A nanobody against a Vibrio DUF2513 protein

The target is a DUF2513 domain-containing protein from Vibrio. Its binding site combines the face of a helix, an exposed strand edge and adjoining loops.

Target sequence: MKRDMALIRRLLLSIEKHPDRISGFNFENYKPEDINYHVALLIDAGLLEGDYVRSHSSSSMAPARFVITSMTWAGHEFLDNLRQEDVWNVIKTKFKDDSVATVIAVAKDLAANFAKKKLKGLMDENEP

Starting nanobody sequence: EVQLVESGGGLVQAGGSLRLSCVASGILSKKDTNAWYRQPPGNERDWVATIEPDGTIYADSVKGRFTVSRDNAKNTLYLQMNSLEPEDTATYYCWDDKRKIWGQGTLVTVSS

Structure prediction before any mutation:
């Protein structure tokens, strides 16, 4: 299964809003198998705390079941960068096929760069 | 002002099913976020399920047994509850996240 950064962003946005234990998602345009695969990916990457169980039949890379108990500090930091529209527009167009680790680093750098531009704009607009 | 009114609660035996309804007095948008919560007797109000513009999300306690849905033409939110257990006994509330309002609740009692 191929990593889908749009699905990752969508999952993190929903998980942040629900501080309780989550074990089910249904999203339009995404198969349950793709959702479960990405939940496992986020747990393995250390962005979510939780557990999952893979099927014994092994015909699918996706786990059969999961539970998410919380988002980690690293998950929150990544989401805070990824939710910014300027950052997300670059990620979805220029980095859609890159690894999660690469996207984490790029999102951080992009967020810092856009913050610099915003600060410069505010200083130029302020009247002495 | 939007008001939310739940209905469909009652007494049901374990293993049974119920469908709860929540009718809004105003227009519910496809872009709204709505949710179901429940309060077991003597306990805090717990999250059950959420419906967002493009998806639904479920608490671990109800996984695979409950389904949330919305009919915007009827301004109605639904909770289909299957395989009910005594631990599901609670007052069920619907929630509108945009307007920060609760319904008045509907009691579900699951007997063994």

All structures here are models, and every stated effect on binding comes from a computed interface score rather than a measurement. Residues are numbered sequentially along each chain, not by an antibody scheme.

The target's helix presents Arg10, Ser14 and Lys17, followed by a loop from His18 to Asp20, a strand from Arg21 to Phe27, and then Glu28. The nanobody lays its second complementarity-determining region (CDR2) along this strand, with framework residues Trp47 and Asp60 also making contact. Each candidate carries nanobody mutations made on the baseline, the best design so far.

The first candidate is p.Asp54Gly/p.Ala59Gly, both in CDR2. Asp54 forms a salt bridge with target Arg10 and a backbone hydrogen bond with Glu28, while Ala59 only grazes target Arg21 and Ser23. The result is a better predicted binder and becomes the baseline. Gly54 loses the salt bridge but keeps the backbone bond, and the backbone of binder Pro53 now bonds to Arg10. Glycine may let the chain settle more easily against the target, though either mutation could be responsible.

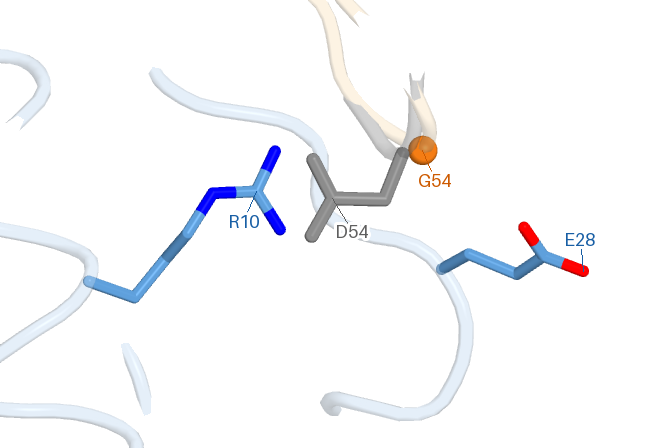
The p.Asp54Gly site with target Arg10 and Glu28; close-ups show old side chains in gray, new ones in orange and target residues in blue. Each close-up shows one of several predicted models, with close polar atoms joined by dashes; the discussion ignores those that don't recur across predictions.

Next, p.Gly54Ile/p.Gly59Arg replaces the glycine bonded to target Glu28 and the one near Arg21 and Ser23. This candidate is far inferior by the score. Ile54 rests against target Arg10 and Phe27, and Arg59 pairs with Asp20, but binder Pro53 loses its bond and Asp60 its packing against target Ser23 and Val67. The added bulk may displace useful neighbors.

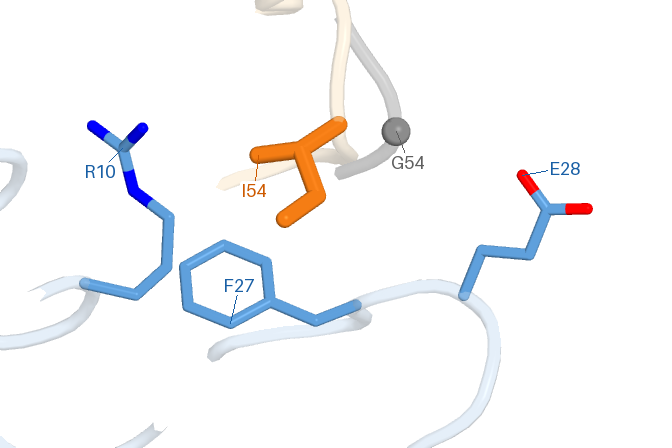
The p.Gly54Ile mutation beside target Arg10, Phe27 and Glu28.

The p.Thr56Ser/p.Tyr58Phe candidate alters the paired strand of CDR2. The Thr56 backbone bonds to target Asn26, and that of Tyr58 to Ser23 and Gly24, with the tyrosine also lying against Gly24. A weaker binder is expected. These contacts all survive, so they do not explain the decline.

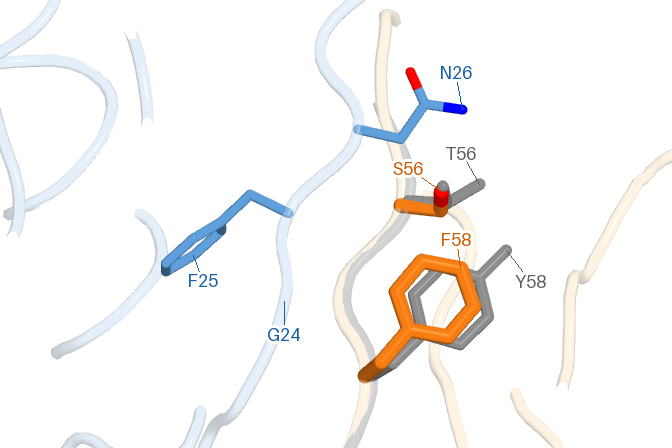
The p.Thr56Ser/p.Tyr58Phe pair along target Gly24, Phe25 and Asn26.

In p.Gly54Glu/p.Gly59Ala, an acid replaces the glycine bonded to target Glu28, and alanine returns beside Arg21 and Ser23. The pair is computed to be strongly unfavorable. Glu54 forms no salt bridge with target Arg10, and the bond from binder Pro53 disappears, which may leave the arginine less well held.

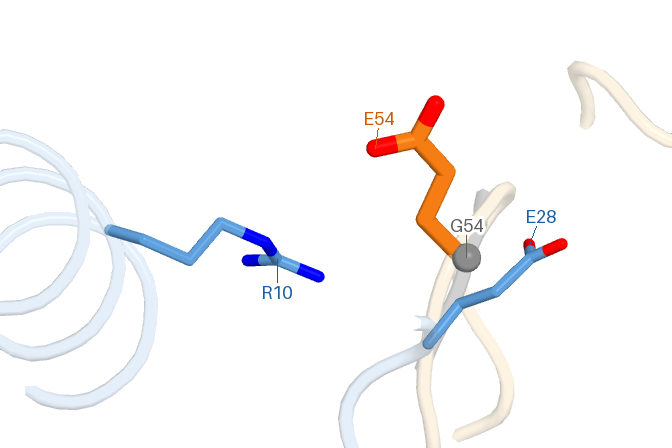
The p.Gly54Glu mutation near target Arg10 and Glu28.

With p.Gly54Tyr/p.Ile57Leu, the same glycine changes along with a CDR2 isoleucine seated against target Ile22 and Phe25. This is a much poorer predicted binder. Tyr54 leans on target Arg10, which loses its links to binder Glu52 and Pro53. Leu57 keeps Phe25 but trades Ile22 for Ser14 and His18. Either the lost polar links or the shift in hydrophobic packing could be costly.

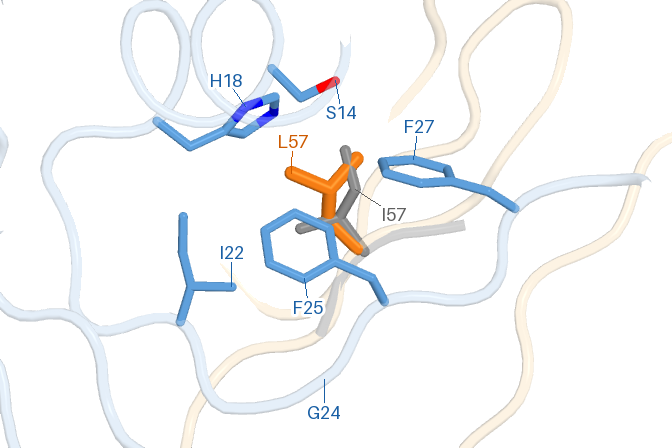
The p.Ile57Leu mutation among target Ser14, His18, Ile22 and Phe25.

The p.Gly54Asp/p.Gly55Tyr candidate changes adjacent CDR2 glycines, the first bonded to target Glu28 and the second scarcely reaching Arg10, Asn26 and Phe27. It is superior by the score and becomes the baseline, with Gly59 carried forward. Asp54 restores the Arg10 salt bridge, and Tyr55 settles against target Ser14, His18 and Phe27. Binder Glu52 leaves Arg10 and Ser14 to hydrogen-bond with His18, as Thr50 gives up its own bond to that histidine. The ring plausibly fills open space between helix and strand, although its share cannot be separated from the aspartate's.

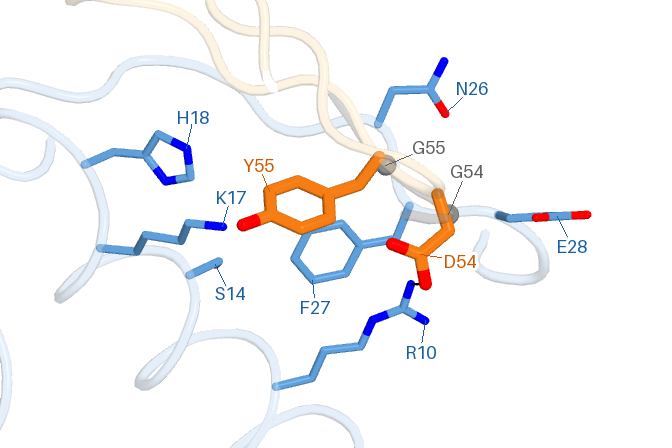
The p.Gly54Asp/p.Gly55Tyr pair with target Arg10, Ser14, His18, Phe27 and Glu28.

In p.Tyr58Asn/p.Gly59Tyr, the residues replaced are the tyrosine paired with target Ser23 and Gly24 and the glycine whose backbone now bonds to Ser23. The mutations are predicted to destabilize the complex greatly, and no reliable binding geometry emerges. Asparagine favors strands less than tyrosine does, and a ring at 59 may crowd the pairing, but both explanations are conjecture.

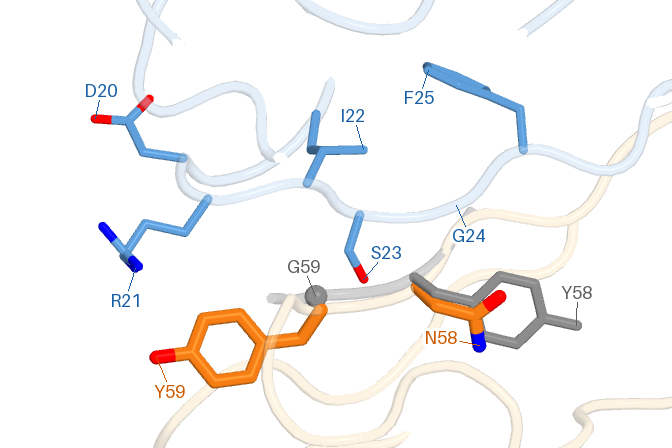
The p.Tyr58Asn/p.Gly59Tyr pair with target residues Asp20 to Phe25.

The p.Thr33Ala/p.Asp54Pro candidate changes a CDR1 threonine that brushes target Lys17 and the aspartate that engages Arg10 and Glu28. It is expected to be a far weaker binder and cannot be placed on the target with confidence. Proline has neither a charge nor a backbone amide hydrogen, so it is the likelier culprit.

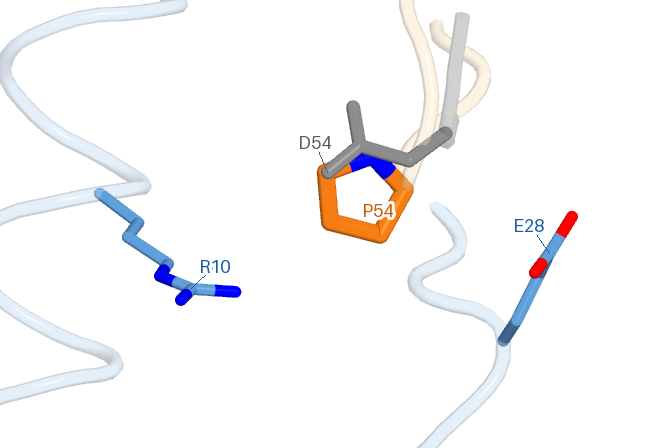
The p.Asp54Pro mutation with target Arg10 and Glu28.

Next comes p.Glu52Asp/p.Tyr55Ile. Glu52, in CDR2, makes a salt bridge with target Lys17 and a hydrogen bond with His18, while Tyr55 covers Ser14, His18 and Phe27. By the score, the candidate is markedly inferior. Asp52 retains only the salt bridge, and Ile55 contacts target Phe25 and Phe27. Both shorter side chains let go of His18, suggesting that reach matters here.

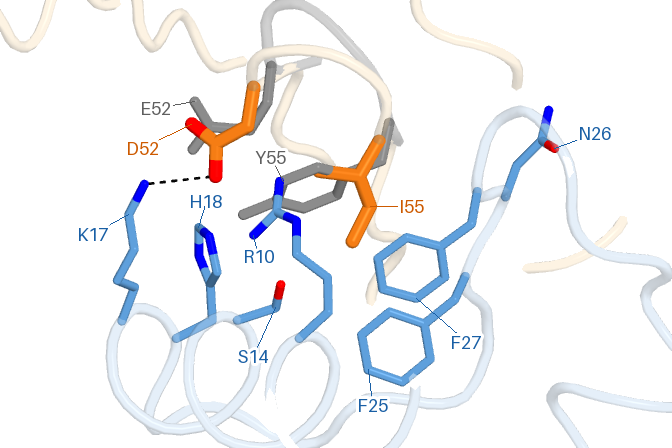
The p.Glu52Asp/p.Tyr55Ile pair near target Ser14, Lys17, His18, Phe25 and Phe27.

The p.Ile57Gly/p.Tyr58Lys mutations replace the isoleucine lodged against target His18, Ile22 and Phe25 and the tyrosine over Gly24. They are computed to be highly unfavorable. The modelled arrangement is too uncertain to read contacts from, but glycine at 57 presumably removes a hydrophobic anchor and loosens the strand.

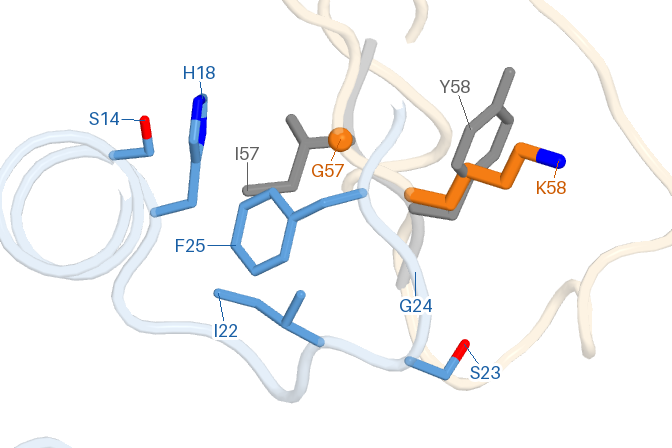
The p.Ile57Gly/p.Tyr58Lys pair with target His18, Ile22, Gly24 and Phe25.

In p.Tyr55Leu/p.Ile57Trp, both original residues touch target His18, with Tyr55 extending to Phe27 and Ile57 to Ile22 and Phe25. A much poorer predicted binder results, with no dependable model of the complex. Tryptophan may be too large for the space that isoleucine occupies, and leucine lacks the flat face of tyrosine.

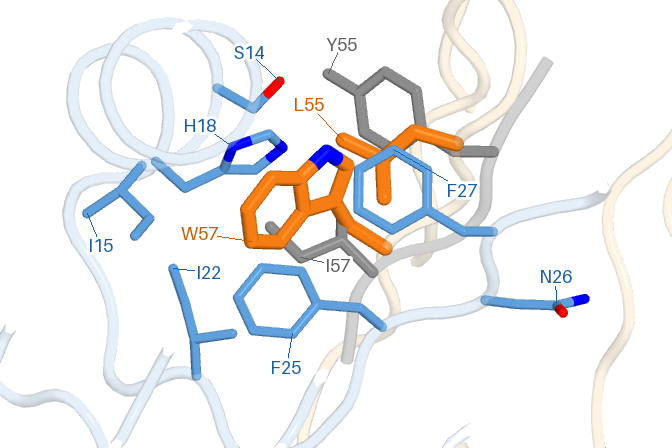
The p.Tyr55Leu/p.Ile57Trp pair among target Ser14, His18, Ile22, Phe25 and Phe27.

The p.Tyr55Ser/p.Ile57Tyr candidate exchanges the same residues beside target His18, in effect moving the aromatic ring along the chain. Predicted binding falls steeply, and the nanobody's placement is again uncertain. Serine probably leaves the space at 55 unfilled, while tyrosine may overfill the space at 57.

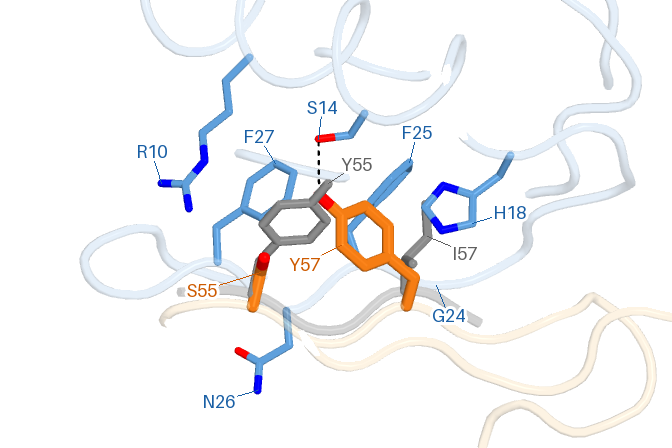
The p.Tyr55Ser/p.Ile57Tyr pair with target Ser14, His18, Phe25 and Phe27.

With p.Thr50Lys/p.Tyr55Phe, a CDR2 threonine touching target His18 changes together with the tyrosine against Ser14, His18 and Phe27. The pair is predicted to destabilize the complex severely. Phe55 keeps the ring's contacts and adds Phe25, and Lys50 forms a salt bridge with target Asp20. However, binder Trp47 shifts from His18 and Pro19 to Asp20, and Asp54 loses its backbone bond to Glu28. The long lysine may disturb the overall fit by more than its new ion pair repays.

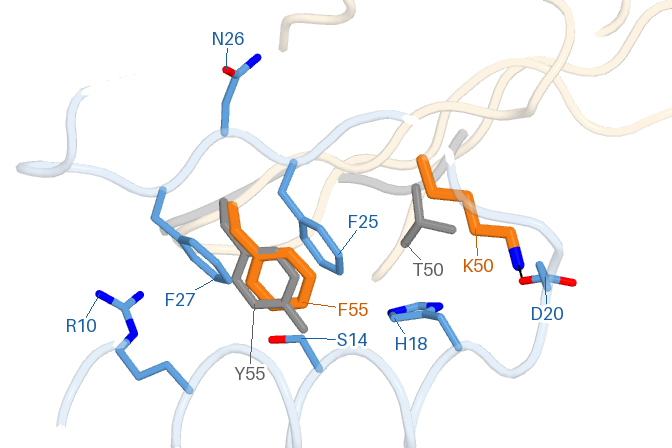
The p.Thr50Lys/p.Tyr55Phe pair near target Ser14, His18, Asp20, Phe25 and Phe27.

The p.Ile57Leu/p.Tyr58Gly candidate alters the side chain against target His18, Ile22 and Phe25 and the ring over Gly24. It is a poorer predicted binder. Leu57 has the same partners as isoleucine, and Gly58 preserves the backbone bonds, but the packing over Gly24 is gone and binder Trp47 leaves His18. Losing the ring's cover is a plausible cause, though leucine's different branching may contribute.

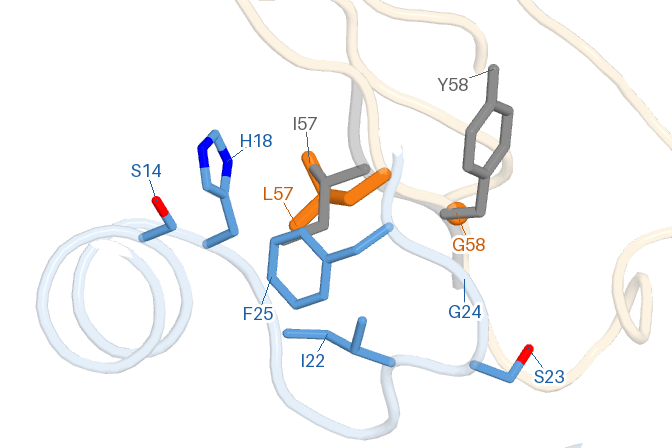
The p.Ile57Leu/p.Tyr58Gly pair beside target His18 and residues Ile22 to Phe25.

In p.Asp54His/p.Tyr55Gln, polar side chains replace the acid paired with target Arg10 and the ring against Ser14, His18 and Phe27. The outcome is far inferior by the score. His54 hydrogen-bonds with target Arg10 and Glu28, and Gln55 bonds with Arg10 and Ser14 while still touching Phe27. Such bonds must compete with water, and they apparently do not make up for the salt bridge and aromatic packing.

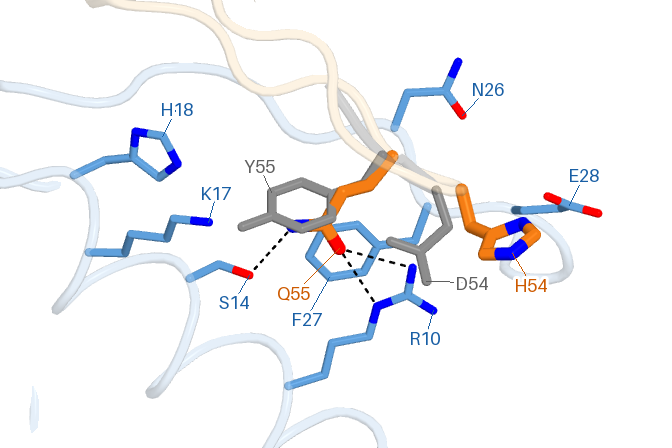
The p.Asp54His/p.Tyr55Gln pair with target Arg10, Ser14, His18, Phe27 and Glu28.

The p.Tyr55Phe/p.Gly59Gln candidate takes the hydroxyl off the ring beside target Ser14 and His18 and adds a side chain to the glycine bonded to Ser23. It is expected to be a much weaker binder, and its contacts cannot be assigned reliably. Crowding at 59 would fit the earlier results, but a role for the hydroxyl remains possible.

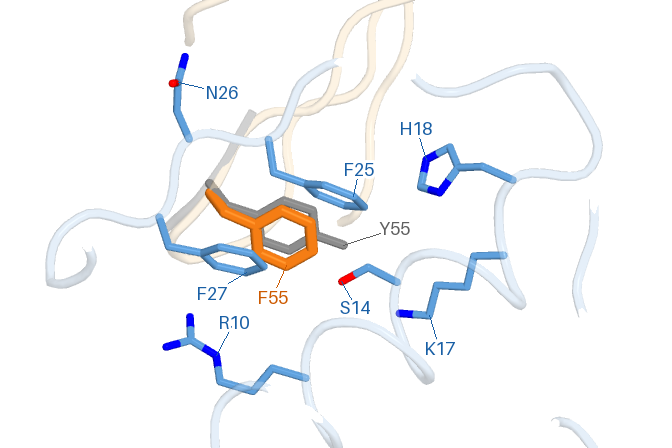
The p.Tyr55Phe mutation among target Ser14, Lys17, His18 and Phe27.

With p.Tyr55Gly/p.Ile57Met, glycine returns in place of the ring on target Ser14, His18 and Phe27, and a flexible chain replaces the isoleucine on His18, Ile22 and Phe25. The change is computed to be very unfavorable. Gly55 makes almost no contact, Met57 trades Ile22 for Ser14, and binder Glu52 swings from His18 back to Arg10. This partial return to the starting arrangement suggests that the ring also organizes its neighbors.

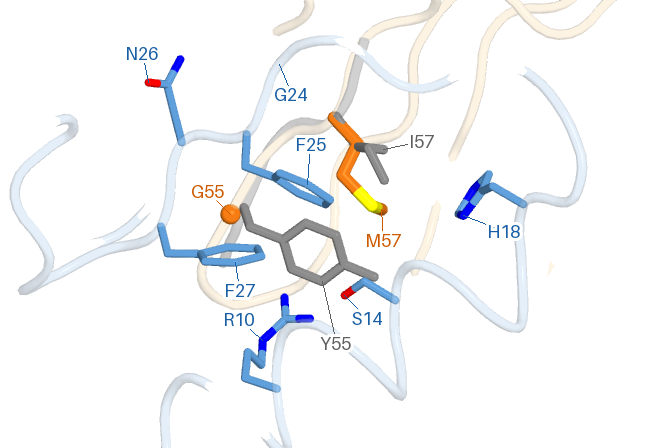
The p.Tyr55Gly/p.Ile57Met pair near target Arg10, Ser14, His18, Phe25 and Phe27.

The p.Asp54Glu/p.Gly59Ala mutations add one carbon each to the acid paired with target Arg10 and the glycine bonded to Ser23. This candidate is a far poorer predicted binder. Glu54 keeps the salt bridge, but Ala59 lacks the Ser23 bond and binder Glu52 loses hold of target His18. Charge is conserved, so the penalty probably lies in geometry at one or both positions.

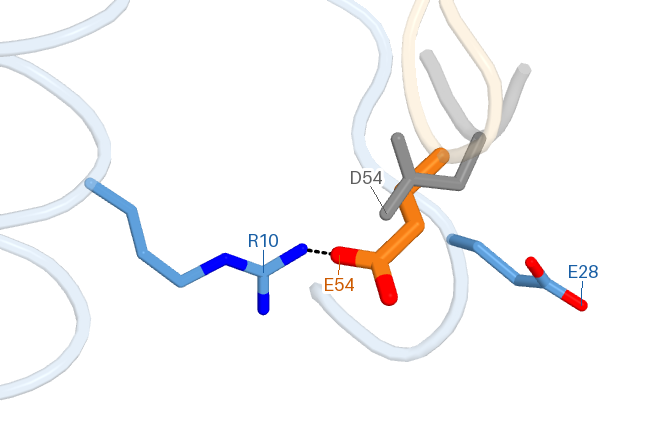
The p.Asp54Glu mutation beside target Arg10 and Glu28.

In p.Asp54Thr/p.Gly59Ser, small hydroxyl residues replace the same partners of target Arg10 and Ser23. They are predicted to destabilize the complex substantially. Thr54 offers Arg10 a hydrogen bond in place of the salt bridge, and Ser59 keeps the backbone bond to Ser23, while binder Trp47 and Glu52 both lose packing against target His18. The missing charge, the added bulk at 59, or both may be responsible.

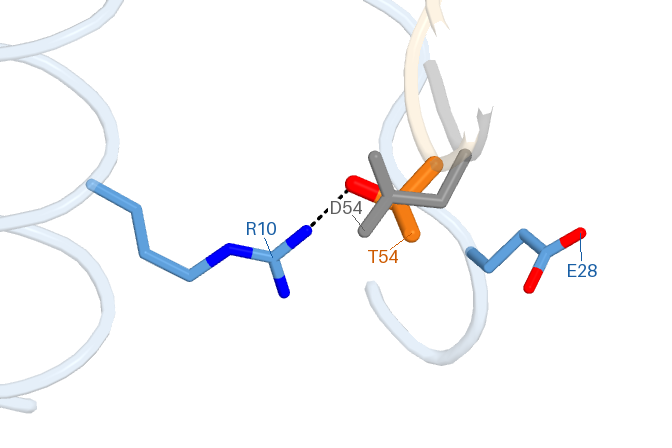
The p.Asp54Thr mutation with target Arg10 and Glu28.

The best design overall is the baseline established by p.Gly54Asp/p.Gly55Tyr. Because position 54 has returned to aspartate, it differs from the start only by p.Gly55Tyr/p.Ala59Gly. It is a far better predicted binder than the starting nanobody, and its interface is modelled with confidence.

Final nanobody sequence: EVQLVESGGGLVQAGGSLRLSCVASGILSKKDTNAWYRQPPGNERDWVATIEPDYTIYGDSVKGRFTVSRDNAKNTLYLQMNSLEPEDTATYYCWDDKRKIWGQGTLVTVSS

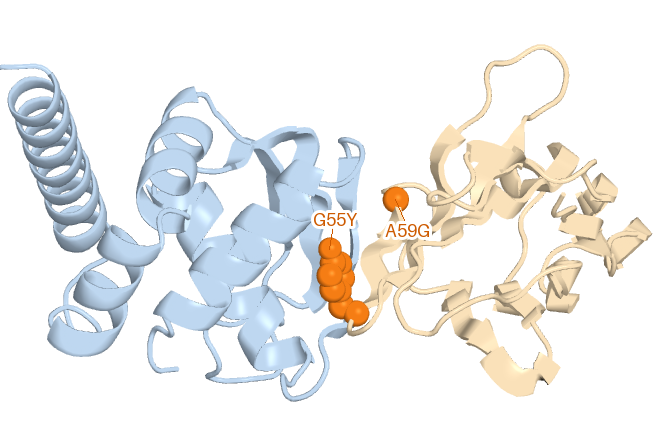
The whole final complex, with the target in pale blue, the binder in pale orange and side chains that differ from the start as orange spheres.

The predictions favor a binder that pairs its backbone with the target's edge from Arg21 to Glu28, using positions 54, 56, 58, 59 and 60. Along this stretch they favor aspartate at 54 for target Arg10, tyrosine at 55 against Ser14, His18 and Phe27, and a compact, branched isoleucine at 57 against His18, Ile22 and Phe25. Threonine at 56 and tyrosine at 58 suit the paired strand, and glycine is preferred at 59, since every candidate that replaces it is far inferior by the score. Around this core, binder Glu52 reaches target Lys17 and His18, binder Trp47 and Thr50 help enclose that histidine, and binder Asp60 forms a salt bridge with target Arg21.

The predictions disfavor candidates with a side chain at 59, proline or bulky residues at 54, glycine or an aromatic ring at 57, lysine at 50, or any tested replacement for Tyr55. Even conservative exchanges fare poorly, and new salt bridges or hydrogen bonds bring no net predicted gain where they disturb the established fit. Because the mutations come in pairs, these preferences are inferences from the overall pattern rather than isolated effects of single residues.